Reshaping a nanobody against Immunity protein 50

The target is Immunity protein 50 from Bacillales: MFIQFDEYELLKLFESEPVTIGEKEAGVFIYSKTDSFGFKLVMTFSIYEKECSLSLNHHSYETPIFDVKLKDVERISCNYKQLKIQRNNSEKCIEAIFKPNFSLNILNL

The starting nanobody, numbered sequentially along the chain like the target, is: QVQLQESGGGLVQPGGSLRLSCAASGSIFSLLLLGWYRQPPGKQREWVATIVIGGLKFYADSVKGRFAISRDNAKNTVYLQMNDLKPEDTAVYYCNAAVDGRDSWGQGTQVTVSS

Predicted starting complex, target first:
Amino acid sequence: MFIQFDEYELLKLFESEPVTIGEKEAGVFIYSKTDSFGFKLVMTFSIYEKECSLSLNHHSYETPIFDVKLKDVERISCNYKQLKIQRNNSEKCIEAIFKPNFSLNILNL
Amino acid sequence: QVQLQESGGGLVQPGGSLRLSCAASGSIFSLLLLGWYRQPPGKQREWVATIVIGGLKFYADSVKGRFAISRDNAKNTVYLQMNDLKPEDTAVYYCNAAVDGRDSWGQGTQVTVSS
Repeated sequence: MFIQFDEYELLKLFESEPVTIGEKEAGVFIYSKTDSFGFKLVMTFSIYEKECSLSLNHHSYETPIFDVKLKDVERISCNYKQLKIQRNNSEKCIEAIFKPNFSLNILNL
Repeated sequence: QVQLQESGGGLVQPGGSLRLSCAASGSIFSLLLLGWYRQPPGKQREWVATIVIGGLKFYADSVKGRFAISRDNAKNTVYLQMNDLKPEDTAVYYCNAAVDGRDSWGQGTQVTVSS
């Protein structure tokens, strides 16, 4: 079993091709996007390990503004402005909003 | 454009250790995706290790448990600690930085593992 995701929808949201770690068949992908204020959201996930991390970064900080690591991830989904990361056995998810600028909704952990 | 300069290569016996350093300039270091690649004699360049902007680290299977990547944002430097070196680790090691869909490469540093 592996994380379910749609490459075309992620490409539309992040507006860039992912970086793969090692060989693409290893199933580890990095998506990132920088908003107009210079904040960079980075999502790294391993589809076979069912793990996902999400971080927000800015050059004014030496460490991530936030860094969330999730296990037991079932699905990564998105629309034109929002990313959702859903874990197994939970209706709650992490949501990241891309427009107008990055924000994170963690009330549903 | 990011400029990268590797150092720390050399000749070492099997089982030995080396630490490679890569100094970066010309871009905002904390936003770089940083990695190490190597080119063994007569072979194509191959991936070794990557440190993601959030701090997660990834390694090729051939170096897992022996190599460690790290970064020091205050010094604008990424490191590759190489332990338990084997003759097959002989290669030119290249530092790589990725930002906004663009890759930058260093000039390379030679690592030779031989008795």

All structures and outcomes here are computational predictions about the binding interface, and none has been measured.

Is the binder's CDR3 pair A98I and G101H likely to hurt the interaction with the target? No, it should actually help. Neither A98 nor G101 has a lasting contact. I98 now grazes target V19, while H101 rests against that valine and hydrogen-bonds to the backbone of target E17. The longer side chains probably bring CDR3 within reach of this loop, though their shares of the gain cannot be separated. This mutant becomes the baseline.

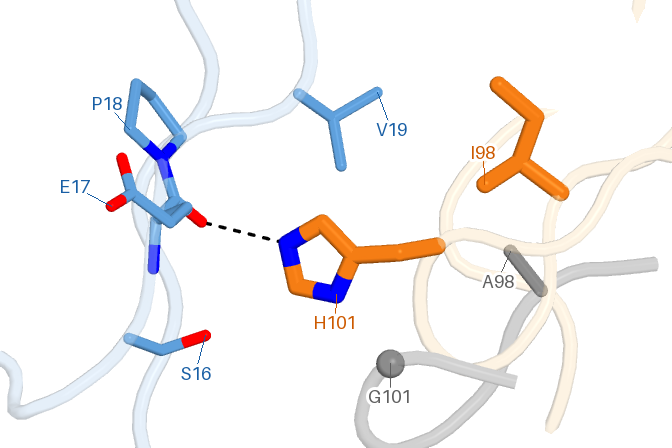
G101H and A98I are shown near target E17 and V19, with old side chains gray, new ones orange and target residues blue. These views use one predicted model apiece and draw its polar contacts as dashes; the text counts only contacts that most of the models share.

Might the mutant with S30M and L32V in CDR1 be expected to bind more poorly? No, binding should be similar. S30 only brushes target K40, whereas M30 lies along K40, N57, H58 and H59. The shorter V32 keeps target V42 but gives up the V19 and I30 contacts of leucine. Gains and losses may cancel, and the baseline stays.

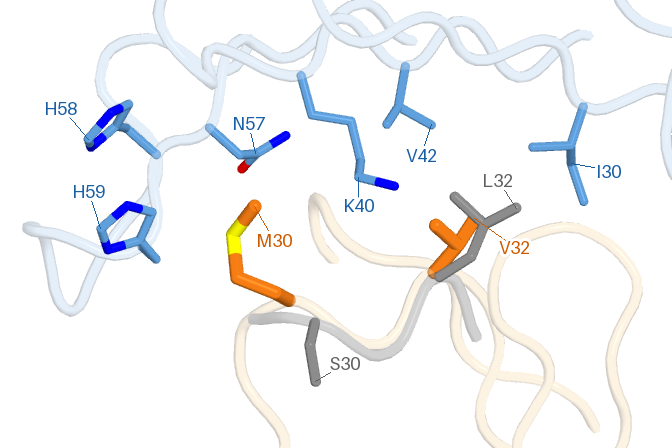
S30M and L32V are shown near target I30, K40, V42 and H59, with the old binder laid onto the new pose.

Is the mutant combining L32K in CDR1 with I53V and F58I in CDR2 a poorer binder than the baseline? Yes, it is predicted to be far poorer, and it cannot be placed reliably on the target. In the baseline, L32 touches target V19, I30 and V42, I53 touches V42 and N57, and F58 covers I21, V28 and T44. Putting a charge into this largely hydrophobic contact while trimming its other members plausibly undermines it.

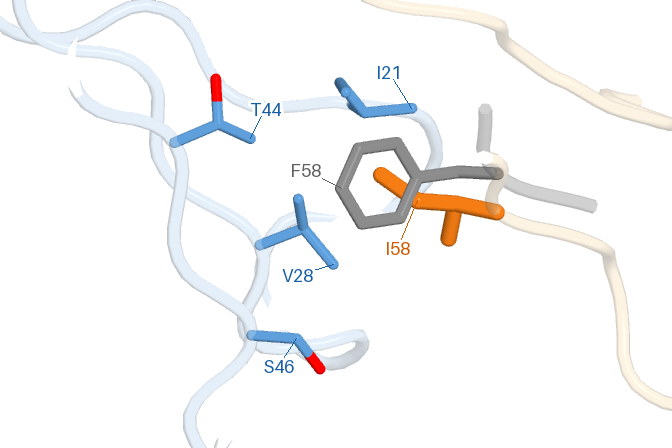
F58I is shown with target I21, V28, T44 and S46.

Is the mutant with F29S and L33A in CDR1 predicted to be the better binder? Yes, it is predicted to be better. S29 sits against target H59, which F29 only skims, and A33 trades leucine's firm contact with target I30 for light touches on I21 and I30. CDR2 shifts too: L56 leaves target T44 and gains E51 and C52, and F58 exchanges I21 for S46. Less bulk may let the binder settle more comfortably. Both substitutions join the baseline.

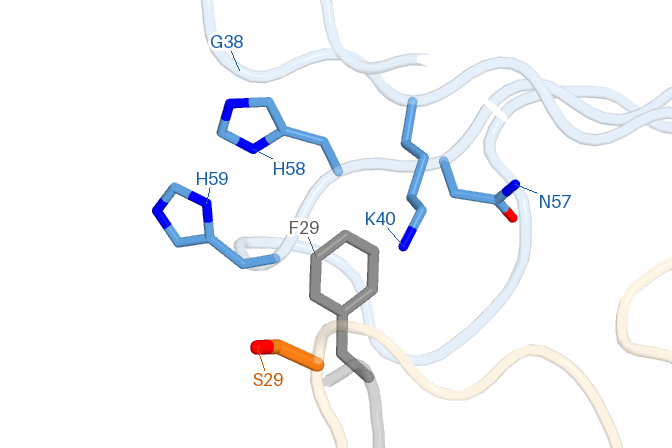
F29S is shown with target K40, N57, H58 and H59.

Are S30F and L32I likely to hurt the interaction? Yes, they probably do. F30 spreads over target K40, N57, H58 and H59, well beyond serine's reach, and I32 keeps leucine's contacts with target I30 and V42. Across the interface, however, binder I98 loses target V19. The added CDR1 surface may come at the expense of the CDR3 fit.

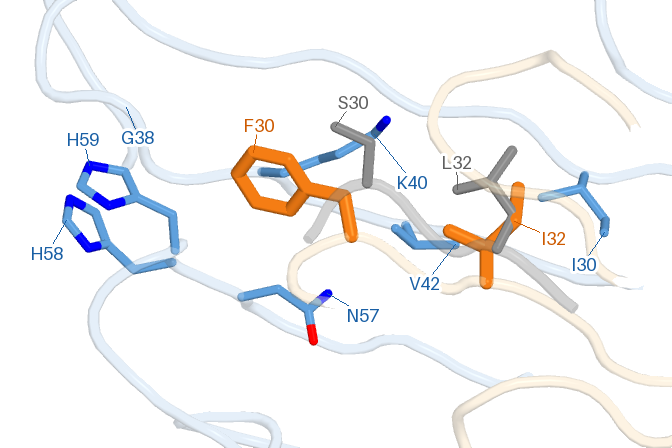
L32I and S30F are shown with target I30, K40, V42 and H59.

Might S30K together with G54S in CDR2 be expected to weaken binding? Yes, poorer binding is expected. G54 only skims target S53, D67 and K69, while the new serine hydrogen-bonds to S53 and makes a backbone hydrogen bond with K69. But K30 finds no stable partner, binder S29 loses target H59, and binder I53 loses target V42. The new bonds apparently do not repay those losses.

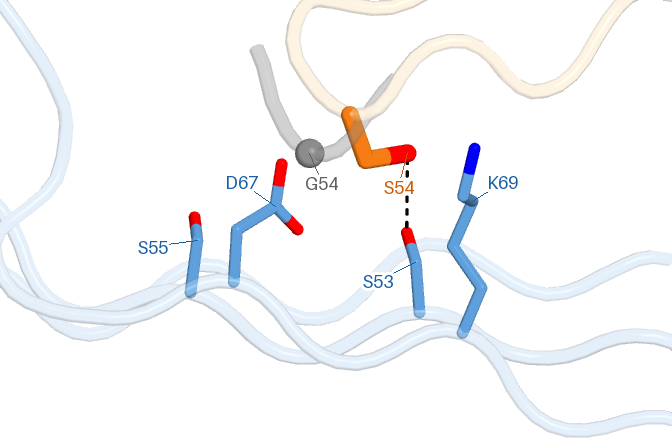
G54S is shown with target S53, S55, D67 and K69.

Is the CDR2 mutant with T50S and F58H a poorer binder than the baseline? Yes, it is predicted to be poorer. Without threonine's methyl group, S50 scarcely reaches target I21. H58 keeps target V28 but loses the T44 and S46 contacts of phenylalanine. Binder V52 picks up I21, yet thinner coverage of this patch is a plausible cause.

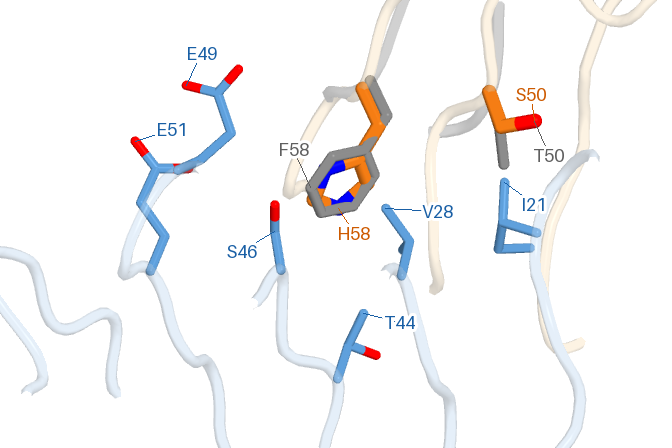
F58H and T50S are shown with target I21, V28, T44 and S46.

Is the mutant with S30M and G54R predicted to be the better binder? No, it is predicted to be much worse. M30 firms up the contact with target K40, and R54 stretches across target S55, P64 and D67, though without a salt bridge to the aspartate. Binder S29 and I53 again lose target H59 and V42. Arginine may be too large for the space glycine occupies, although it is not tested alone.

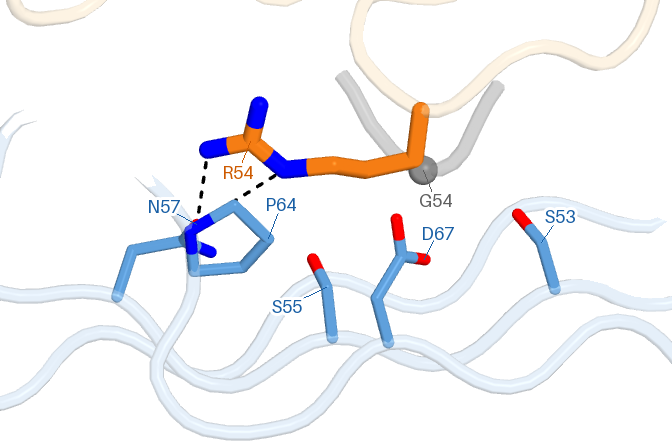
G54R is shown with target S55, P64 and D67.

Are A33P and T50I likely to hurt the interaction? Yes, probably severely, and no dependable binding arrangement emerges. In the baseline, A33 lightly touches target I21 and I30, and T50 leans on I21. Proline restricts the backbone and isoleucine adds bulk, so either could upset the fit around I21.

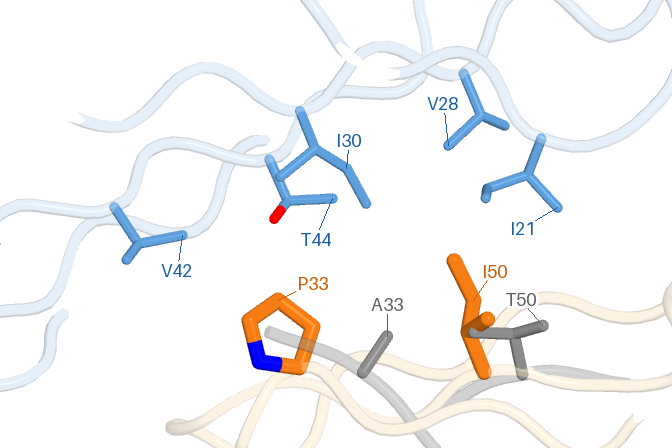
A33P and T50I are shown with target I21, V28 and I30.

Might the mutant with S30N and F58Y be expected to bind more poorly? Yes, weaker binding is expected. N30 brushes target K40 just as serine does, and Y58 keeps target V28, T44 and S46 without gaining a hydrogen bond. Binder L56 loses target E51, while binder V52 gains target I30. These modest changes do not clearly explain the decline.

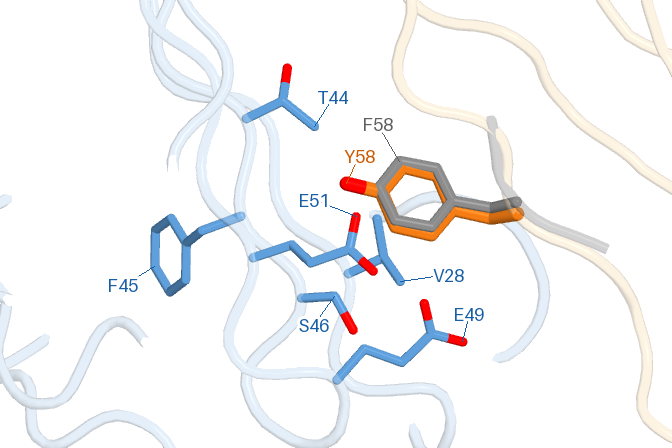
F58Y is shown with target V28, T44, S46 and E51.

Is the mutant with L32Y and I98V a poorer binder than the baseline? Yes, far poorer by prediction. Y32 keeps target I30 and hydrogen-bonds to target S32, but abandons V42. The shorter V98 only grazes target V19 and I21, where isoleucine sits firmly on V19, and binder S29 loses target H59. A polar bond seems a poor exchange for these hydrophobic contacts.

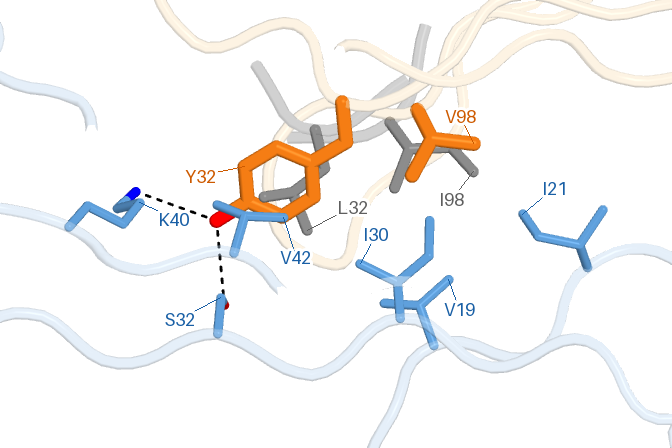
L32Y and I98V are shown with target V19, I30, S32 and V42.

Is the mutant with A33W in CDR1 and G55D in CDR2 predicted to be the better binder? No, it is predicted to be far worse, and its position on the target is uncertain. Tryptophan may not fit where alanine just reaches target I21 and I30. G55 makes a backbone hydrogen bond with target K69, which may depend on a conformation that glycine adopts more easily than aspartate.

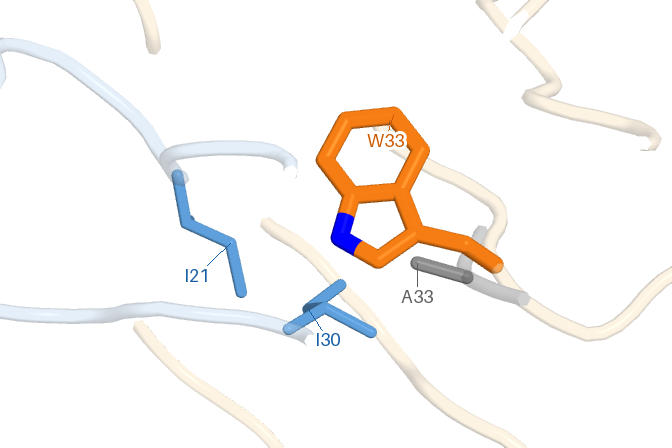
A33W is shown with target I21 and I30.

Are S30D, A33W and I53N together likely to hurt the interaction? Yes, a large loss is likely, again without a trustworthy model of the complex. D30 brings a charge where serine brushes target K40, and N53 puts a polar amide where isoleucine meets target V42. W33 recurs from the previous mutant, making crowding near target I21 and I30 a reasonable but unproven suspect.

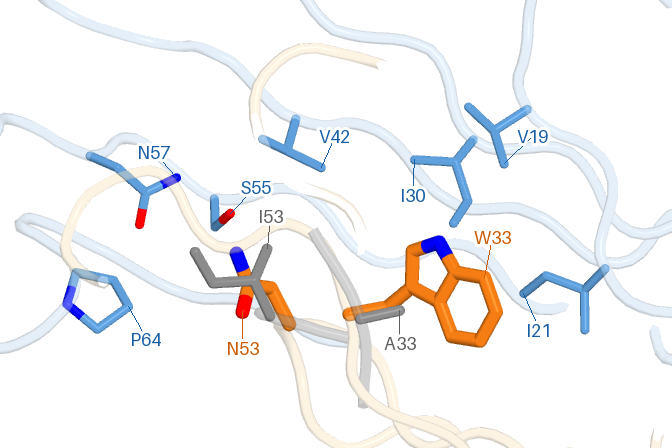
I53N and A33W are shown with target I21, I30 and V42.

Might the mutant with G54T and H101Y be expected to bind more poorly? Yes, much poorer binding is expected. T54 hydrogen-bonds to target S53 and K69 as serine does at this position, and presses against S53 and D67. Y101 keeps target V19 but swaps histidine's bond to the E17 backbone for bonds to target S16 and S32. Binder I53 loses target V42. The larger side chains may displace their neighbors at a cost that the new bonds cannot cover.

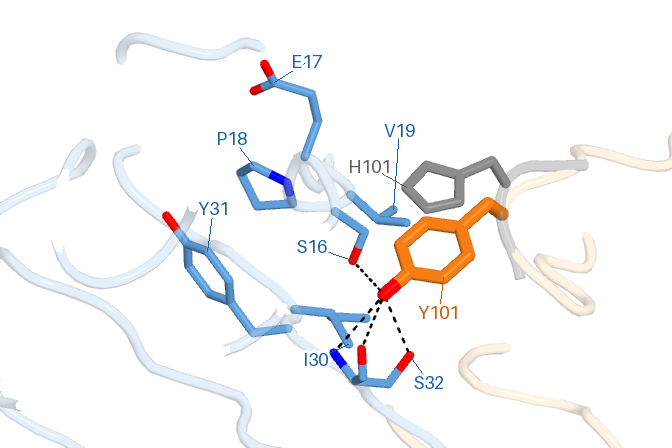
H101Y is shown with target S16, E17, V19 and S32.

Is the CDR2 mutant with L56V and F58E a poorer binder than the baseline? No, it is predicted to be about equivalent. V56 touches target T44 in place of E51, C52, S53 and K69, and E58 holds target V28 while exchanging T44 and S46 for I21. Binder D100 loses its salt bridge to target K40, but binder L32 gains target V19, V52 moves from target T44 to I30, and framework N73 bonds to the target E62 backbone. The interface seems to compensate by rearranging, and the baseline stays.

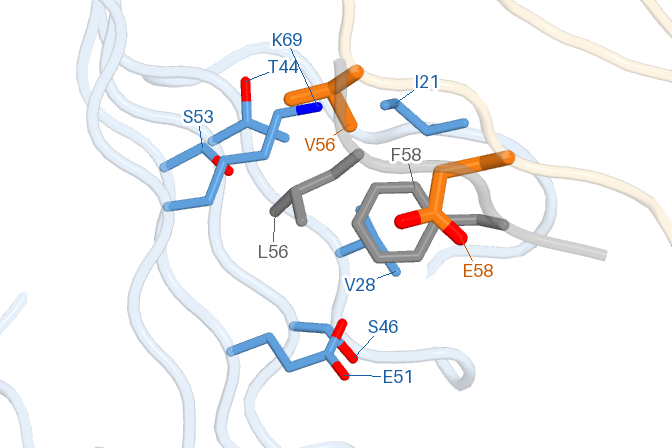
L56V and F58E are shown with target I21, V28, T44 and K69.

Is the mutant with T50P and H101K predicted to be the better binder? No, it is predicted to be much worse. P50 still meets target I21, and K101 keeps histidine's contacts with target E17 and V19 while adding a hydrogen bond to S16. The contacts do not explain this result, though proline could strain the strand leading into CDR2.

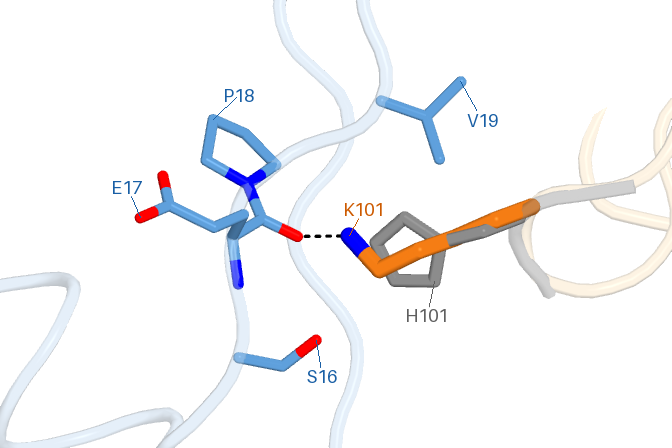
H101K is shown with target S16, E17 and V19.

Are S30K and G54S, combined with V99K in CDR3, likely to hurt the interaction? No, they should actually help. K30 now hydrogen-bonds to the backbone of target Y61 and E62, and S54 again bonds to target S53 and K69. Binder I53 keeps target V42, although S29 loses target H59 and L56 loses E51 and C52. Without V99K, the other two substitutions are predicted to weaken this same baseline, so V99K makes the difference in this combination. Neither V99 nor K99 has a lasting target contact, which suggests an indirect effect, perhaps on loop shape or overall charge. All three are carried forward.

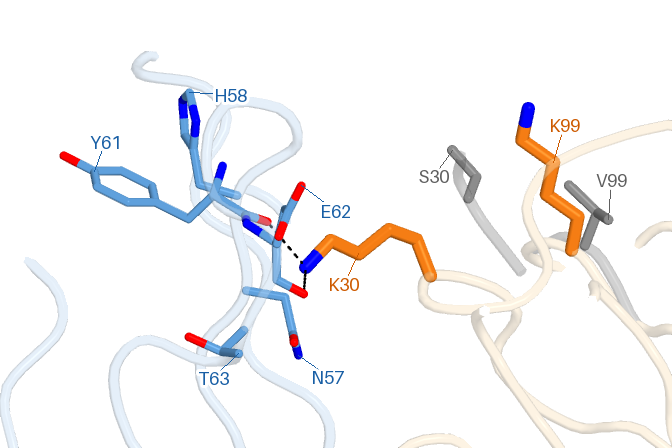
S30K and V99K are shown with target H58, Y61 and E62, with the old binder laid onto the new pose.

That mutant is the best design overall, with a confidently modelled interface and far better predicted binding than the start. It carries F29S, S30K, L33A, G54S, A98I, V99K and G101H: QVQLQESGGGLVQPGGSLRLSCAASGSISKLLALGWYRQPPGKQREWVATIVISGLKFYADSVKGRFAISRDNAKNTVYLQMNDLKPEDTAVYYCNAIKDHRDSWGQGTQVTVSS

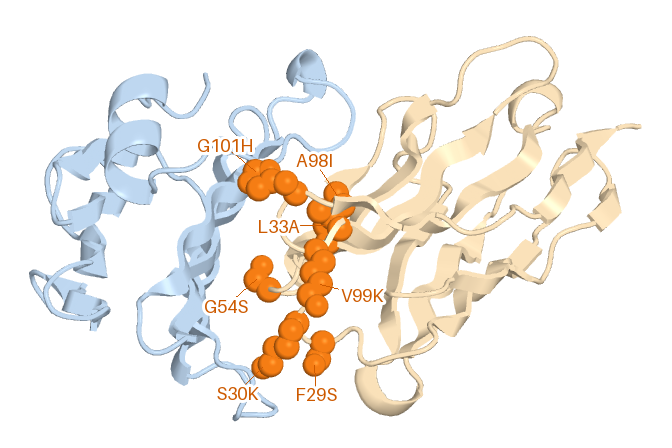
The whole final complex is shown with the target pale blue, the binder pale orange and side chains that differ from the start as orange spheres.

What does this target want from a binder? The predictions favor hydrophobic cover for its nonpolar patch: binder L32 on target I30 and V42, I53 on V42, I98 on V19, and W47 and T50 on I21. Binder V52, L56 and F58 extend the contact over target V28, T44, S46, S53 and K69, though the comparable result with V56 and E58 suggests some freedom there.

Around that patch, the predictions favor well-placed polar groups: binder H101 bonding to target S16 and E17, K30 reaching the Y61 and E62 backbone, and S54 bonding to S53 and K69, the last two when accompanied by K99. Salt bridges from binder D100 to target K40 and from framework K64 to target E49 complete the modelled interface.

Since substitutions come in groups, the warnings are tentative. The predictions favor small side chains at binder positions 29, 33 and 54, and keeping threonine at 50 and glycine at 55. They disfavor mutants with lysine or tyrosine at 32 or 101, or with proline or tryptophan at 33, and extra contacts seem worth little when they loosen the hydrophobic ones already in place.